# Designing an antibody against 6-carboxy-5,6,7,8-tetrahydropterin synthase

A binder at this site had to reconcile two kinds of chemistry: covering aromatic and aliphatic side chains on helices while satisfying the charged groups around them. The target was 6-carboxy-5,6,7,8-tetrahydropterin synthase from a marine sediment metagenome, possibly just one domain of it, and the binder was an antibody Fv. All structures and binding effects described here were computed, and none was measured.

Target sequence: MYRVRKEFRFEAAHQLPNHDGKCKNLHGHSYKFEVFIVGNMPLSHAGGPKEGMLIDFYDVTVAAKEIIGLLDHTFLNDTAKAHLDVDVTTAENLAYGLFNFFFRRISHRPIGGIHVEKVRVWETATAYAEYTG

Starting heavy and light chains: VH: DVQLQESGPSLVKPSQTLSLTCSVTGDSITKASWSWIRKFPGNRLEYMGYVLYNGSAIYNPSLKSRISITRDTSKNQYYLDLNSVTTEDTATYYCANYFLRYWGQGTLVTVSA VL: DIVLTQSPATLSVTPGNSVSLSCRASQSVGINLHWYQQKSHESPRLLIKAASIRLSGIPSRFSGSGSGTDFTLSINSVETEDFGMYFCQQDFVDIFTFGGGTKLEIK

This is the structural model for those sequences.
């Protein structure tokens, strides 16, 4: 079984309304998230342009461009609610919402035997949350 | 607050097209994705399909090519068309957002001769 | 095509008693299982999302638990306004599916 990962970034403003510190106020945030994909090497790739590849990162990038286009430079409380079903924009909840988004685009396809293993969302340079379906 | 309301005929004859409108207030329909759900007599719920924020639609395979979900962003409305209906399509039809958090009140559509 | 099987089909209870409603999925849905209440002549109302997260404004007597294939909605000290239909729903894969429902009625 093989694993590949790709990371993505976007900028957004948010607030955590029940927080008892500065996060209660509107503030900007640089988000980084990673999508991890696992599976076995597809037989359909043998002898072709994708030979030796678990997945073409183009497919992951297309899904990422879609969701980043909806979240980047927005008020994340509104856009995460609309597109990820996330009410409180913590790293944990964003990991859940982003996992479901990528899973629906990639993992429930009937062909390939590959799936989204987890999504990691970075809160700070040293702290992250993950969700593994 | 986002609110949804269904409108359309309550009676449709077999073989005709069932056409319903969902009017959305409180936000632009271009900022989210939107669903149609129906509830049959006997309390069985079926997810019919949805229209994405960009206007593309995804349909339940069980409805095959009979279903069409479209929208008009200038009216802030989206639509259900179900072709070639039979008495088995008698149900209460709901519009809702994609994640099923906000629902319309529902409209009963009866298919009978 | 994930099938959600709810049991029991009907649950009769005296107000003040506690109950548990079951939802079983034909394959794992992780925590992507949601609970709705529907009273007569009303649209469905989301109670619990992601197996265990109670929505704002939902009474604390409602709680959800489970993951994978087995899920439970618990109602402690049932009140008269709680009677009606309860549905589970999965959004792990498109197209989303619902359970057959449990009718909660007064004994």
């Amino acid at each position: 079984m093989y694993r590949v990962r790709k990371e993505f970034r976007f900028e957004a403003a948010h607030q955590l309304p029940n927080h008892d510190g500065k996060c209660k106020n509107l503030h900007g945030h640089s988000y980084k998230f990673e999508v991890f994909i696992v599976g076995n090497m597809p037989l359909s790739h043998a002898g072709g342009p994708k030979e030796g590849m678990l997945i073409d990162f183009y497919d992951v990038t297309v899904a990422a461009k879609e969701i980043i286009g909806l979240l980047d430079h927005t008020f994340l409380n509104d856009t995460a609610k609309a597109h990820l079903d996330v009410d409180v924009t913590t790293a944990e909840n964003l990991a859940y919402g982003l996992f479901n988004f990528f899973f629906r685009r990639i993992s429930h396809r009937p062909i390939g035997g590959i799936h989204v293993e987890k999504v990691r969302v970075w809160e700070t340079a040293t702290a992250y949350a993950e969700y593994t379906g | 607050d986002v609110q949804l309301q269904e409108s359309g005929p309550s009676l449709v004859k077999p073989s005709q097209t069932l056409s319903l409108t969902c009017s959305v207030t409180g936000d632009s329909i271009t900022k989210a994705s939107w669903s149609w759900i129906r509830k049959f007599p006997g309390n069985r719920l079926e997810y019919m399909g949805y229209v994405l924020y960009n206007g593309s639609a995804i349909y339940n395979p069980s409805l095959k090519s009979r279903i069409s979900i479209t929208r008009d962003t200038s009216k802030n409305q989206y639509y259900l068309d179900l072709n070639s209906v039979t008495t088995e399509d008698t149900a209460t039809y709901y519009c809702a957002n994609y994640f099923l958090r906000y629902w319309g009140q529902g409209t009963l559509v009866t298919v009978s001769a | 095509d994930i099938v959600l099987t709810q049991s029991p089909a009907t649950l009769s209870v005296t107000p003040g008693n506690s109950v548990s409603l079951s939802c079983r999925a034909s394959q794992s849905v992780g925590i992507n299982l949601h609970w709705y209440q529907q009273k007569s002549h009303e649209s469905p109302r989301l109670l619990i999302k992601a197996a265990s997260i109670r929505l704002s404004g939902i009474p604390s007597r409602f709680s959800g638990s489970g993951s994978g294939t087995d899920f439970t909605l618990s109602i402690n000290s049932v009140e008269t306004e709680d009677f009606g239909m309860y549905f589970c729903q999965q959004d792990f894969v498109d197209i989303f599916t619902f359970g057959g429902g449990t009718k909660l009625e007064i004994k």

Numbering runs sequentially along each chain. Antibody residues are marked heavy or light, and unmarked residues belong to the target. Each trial was built on, and compared with, the best design so far, called the working design.

## Trial 1: heavy Y98D, light A50I and light F92Y

Heavy Y98 in CDR-H3 grazed R104, light A50 in CDR-L2 lay against Y96, and light F92 in CDR-L3 rested on F103. Substituting all three ranked far worse, so the starting design stayed.

The variant could not be placed confidently on the target. The new charge, the branched side chain or the added hydroxyl might each have been responsible.

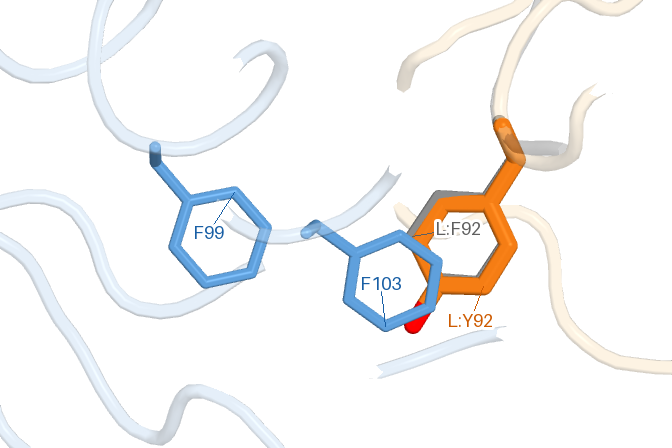
Light F92Y, overlaid on the earlier design's pose, is shown with target F99 and F103, with the old side chain gray, the new one orange and target residues blue. Here and below, any dashes link polar atoms that lie close in one sampled model; the text follows the consensus of the predictions, so the two can differ.

## Trial 2: heavy R101N

Heavy R101 in CDR-H3 formed salt bridges with the loop residues D85 and D87. Asparagine was predicted to be very harmful and was dropped.

No reliable pose emerged. A short, neutral amide has neither arginine's reach nor its charge, which suggested that this acidic loop needed a positive partner here.

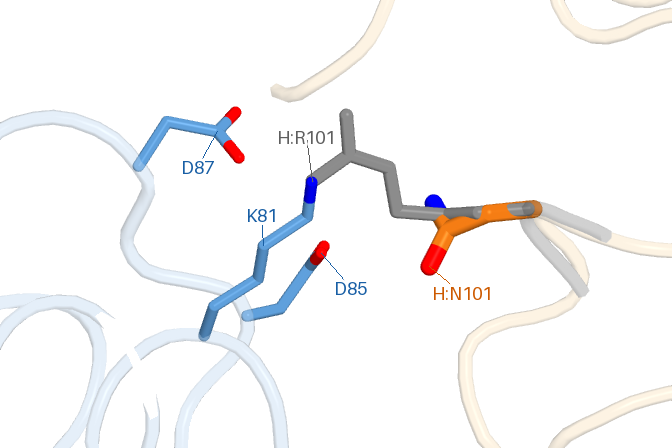
Heavy R101N is shown with target K81, D85 and D87.

## Trial 3: heavy Y53H, light I31R and light A50S

Heavy Y53 in CDR-H2 hydrogen-bonded to E66 and lay against E66, L70 and H83. Light I31 in CDR-L1 covered Y96 and Y131, while light A50 touched Y96. The combination ranked better and became the working design.

Heavy H53 kept the bond to E66 and the packing on L70, whereas light R31 only brushed the two tyrosines. Light S50 still contacted Y96 and now hydrogen-bonded to it, as did light N32. Better polar pairing around Y96 was a plausible explanation, although no substitution was tested alone.

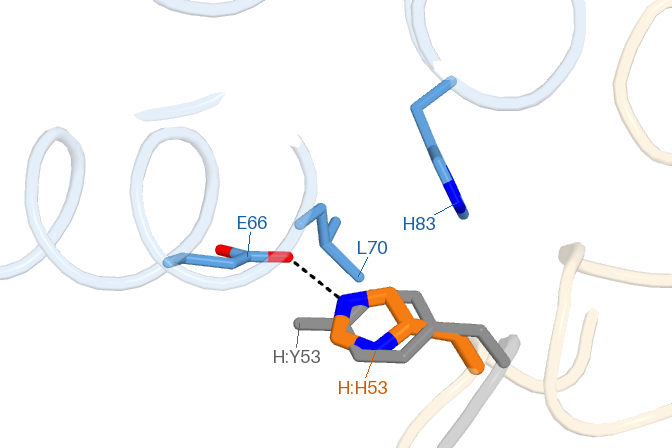
Heavy Y53H is shown with target E66, L70 and H83.

## Trial 4: light F96G

Light F96 in CDR-L3 made only glancing contact with R104. With glycine there, the design ranked worse and was set aside.

Glycine had no persistent contact with the target. So little direct contact was lost that the ring may have mattered more within the antibody, where this position commonly lies between the two variable domains.

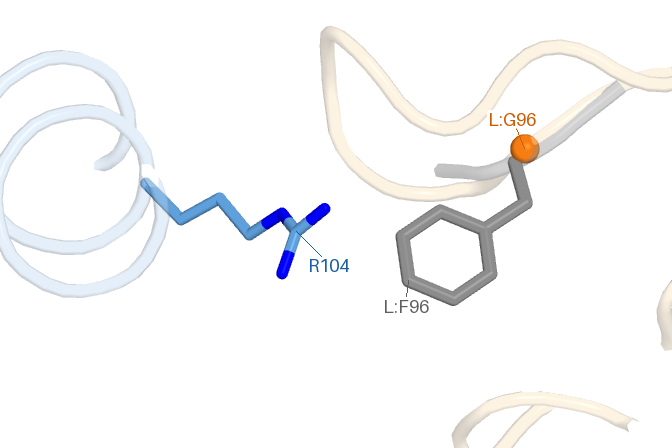
Light F96G is shown with target R104.

## Trial 5: light F96L

The same phenylalanine at the edge of R104 became leucine. The predicted effect was severely harmful, and phenylalanine stayed.

The complex had no dependable pose. Hydrophobicity alone apparently could not replace the flat ring, though the contacts did not explain why leucine fared worse than glycine.

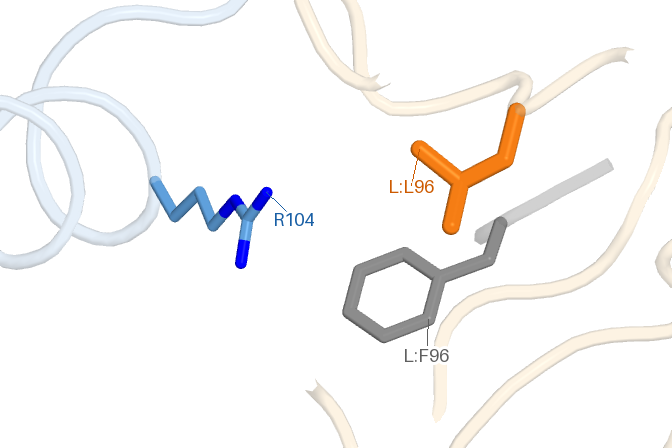
Light F96L is shown with target R104.

## Trial 6: heavy Y98L and light F96V

Both original aromatic residues lightly touched R104. This pair of substitutions ranked far worse than the working design and was discarded.

The replacements still grazed R104, but light D91 lost its backbone hydrogen bond to that residue, and light V93 lost contact with F103. One or both rings may therefore have helped position CDR-L3.

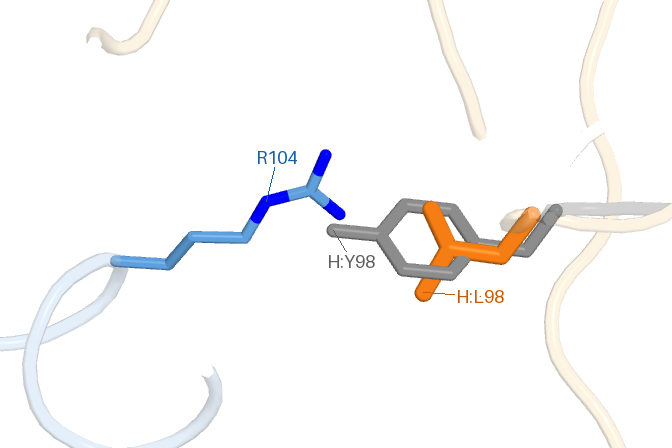
Heavy Y98L is shown with target R104.

## Trial 7: light F96I

Isoleucine took the place of light F96 and its marginal contact with R104. It was predicted to be strongly harmful, leaving the working design unchanged.

The binding pose was again uncertain. Every replacement at this position had lost ground, consistent with a structural role for the ring.

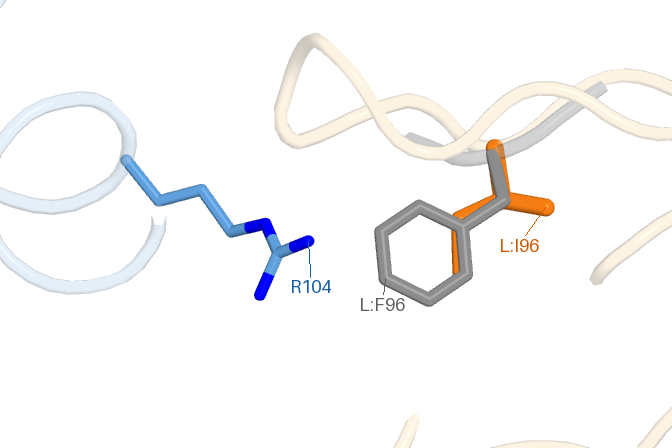
Light F96I, overlaid on the earlier design's pose, is shown with target R104.

## Trial 8: light N32A

Light N32 in CDR-L1 packed against Y96 and hydrogen-bonded to both Y96 and N100. Trimming it to alanine ranked far worse, so asparagine was retained.

No trustworthy pose was found. An amide can both donate and accept hydrogen bonds, and a methyl group can do neither, so the substitution probably removed an anchor on this helix.

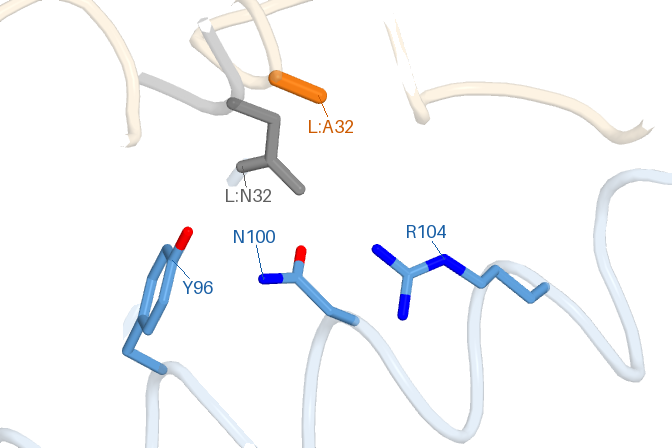
Light N32A is shown with target Y96, N100 and R104.

## Trial 9: light D91N

Light D91 in CDR-L3 held R104 through a salt bridge and a backbone hydrogen bond. The neutral amide was predicted to be helpful and entered the working design.

The salt bridge disappeared, the backbone bond survived, and light F92 gained contact with target F99. Burying a carboxylate carries a desolvation cost that a salt bridge does not always repay. Asparagine may have eased that cost and let the loop settle closer.

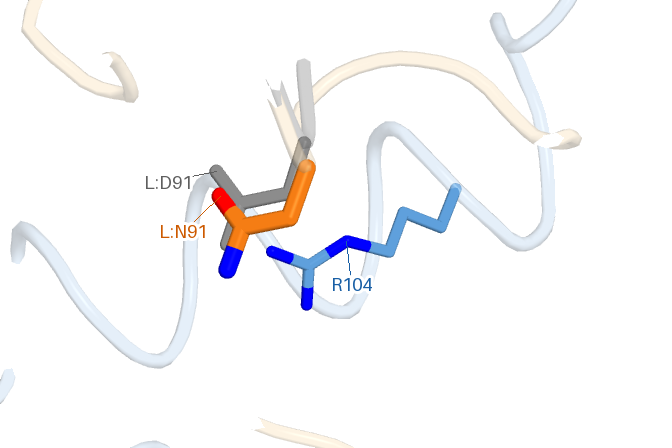
Light D91N is shown with target R104.

## Trial 10: heavy F99W

Heavy F99 in CDR-H3 sat against H83, L84 and D85. Enlarging it to tryptophan ranked far worse and was not carried forward.

Tryptophan kept those contacts, reached R104 and hydrogen-bonded to the backbone of A82. The added contacts did not account for the outcome, but the larger, more polar ring may have fitted this spot poorly.

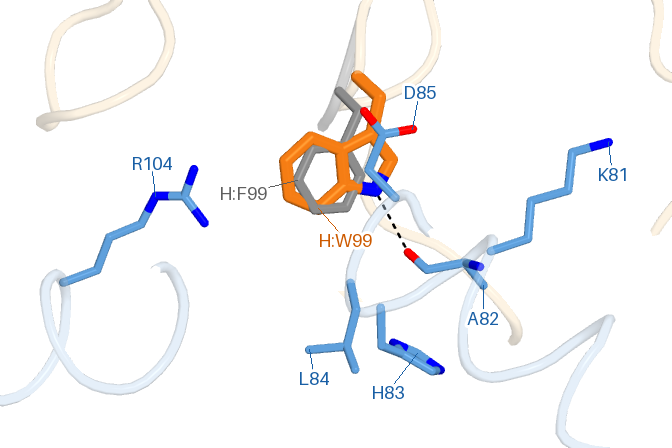
Heavy F99W is shown with target K81, A82, H83, L84, D85 and R104.

## Trial 11: heavy A32T

Heavy A32 in CDR-H1 just reached H83. The threonine variant ranked worse, and alanine remained.

Threonine hydrogen-bonded to the backbone of A82, and light K49 gained packing against D85. Neither change explained the decline, though a branched side chain might have crowded the site.

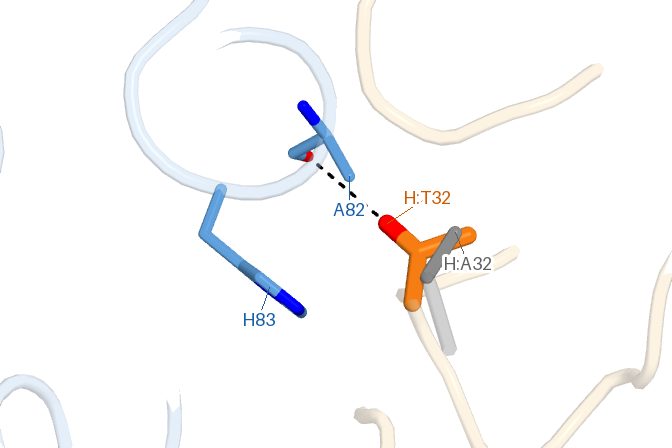
Heavy A32T is shown with target A82 and H83.

## Trial 12: heavy K31Y, heavy F99Y and light F92M

Heavy K31 made a backbone hydrogen bond to H83, heavy F99 covered H83, L84 and D85, and light F92 lay on target F99 and F103. Together the substitutions were predicted to be highly harmful, and none was kept.

Heavy Y31 preserved the backbone bond, and heavy Y99 kept its packing while adding a bond to the H83 backbone. Light M92 touched F103 but lost target F99. That loss could have contributed, as could a larger, more polar ring at heavy 99, echoing the tryptophan result.

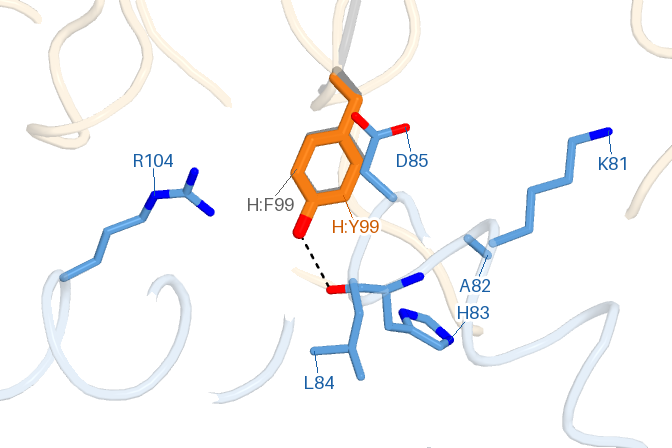
Heavy F99Y is shown with target K81, A82, H83, L84, D85 and R104.

## Trial 13: heavy Y98E

Heavy Y98, which skimmed R104, was exchanged for glutamate. The result ranked worse, so tyrosine stayed.

Glutamate likewise only skimmed R104 and formed no salt bridge, although light F96 now packed against that arginine. The variant probably gave up a supporting ring for a poorly paired charge.

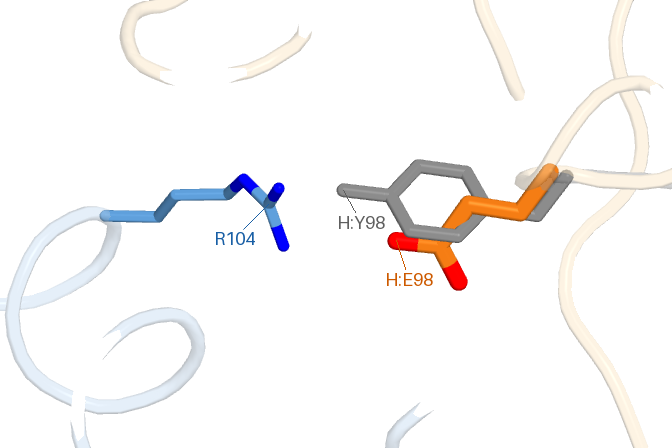
Heavy Y98E is shown with target R104.

## Trial 14: light F92R and light V93L

In CDR-L3, light F92 contacted target F99 and F103, and light V93 contacted F103. The double substitution ranked better and became the working design.

Light R92 kept both contacts and added a hydrogen bond to the backbone of G133, while light L93 stayed on F103. Heavy H53 lost its bond to E66. Arginine can lie along aromatic rings while its tip reaches a polar partner, which may have helped, but leucine's share could not be separated.

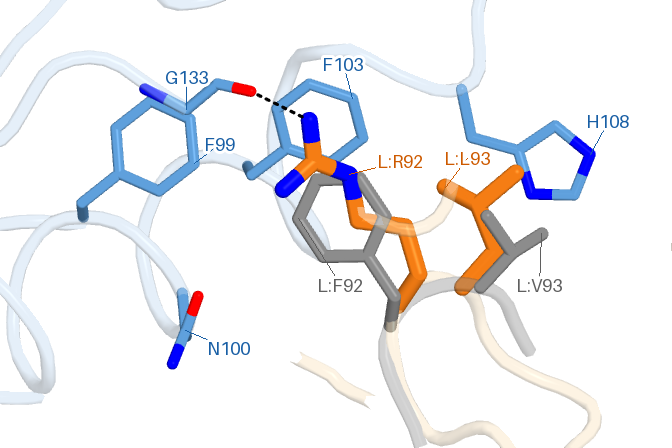
Light F92R and light V93L are shown with target F99, N100, F103, H108 and G133.

## What the predictions favored

The design from trial 14 was the best overall, ranking far better than the start, with a confidently modelled interface. It carried heavy Y53H and light I31R, A50S, D91N, F92R and V93L.

Final heavy and light chains: VH: DVQLQESGPSLVKPSQTLSLTCSVTGDSITKASWSWIRKFPGNRLEYMGYVLHNGSAIYNPSLKSRISITRDTSKNQYYLDLNSVTTEDTATYYCANYFLRYWGQGTLVTVSA VL: DIVLTQSPATLSVTPGNSVSLSCRASQSVGRNLHWYQQKSHESPRLLIKSASIRLSGIPSRFSGSGSGTDFTLSINSVETEDFGMYFCQQNRLDIFTFGGGTKLEIK

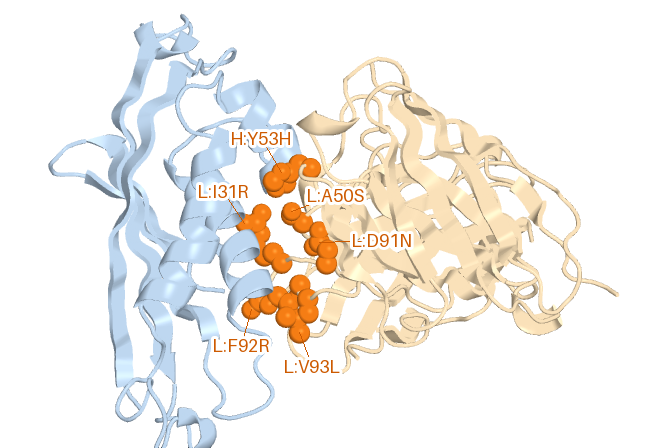
The whole final complex is shown with the target pale blue, the binder pale orange and side chains that differ from the start as orange spheres.

At the acidic loop, the predictions favored positive side chains. Heavy R101 finally paired with D87, despite lying near the like-charged K81, and light K49, an untested framework residue, paired with D85 and D87. Around H83 and L84, they favored phenylalanine at heavy 99 and alanine at heavy 32, with heavy K31 supplying a backbone bond and heavy H53 covering L70 and H83.

Across the aromatic surface, the preferred design offered small hydrogen-bonding groups to Y96 and N100 through light N32 and S50, and long side chains to target F99 and F103 through light R92 and L93. Beside R104, it had a neutral amide at light 91 and rings at heavy 98 and light 96.

The predictions argued against removing the charge of heavy R101 or the amide of light N32, enlarging heavy 32 or 99, placing acids beside R104, and replacing aromatic residues merely because they made little contact with the target.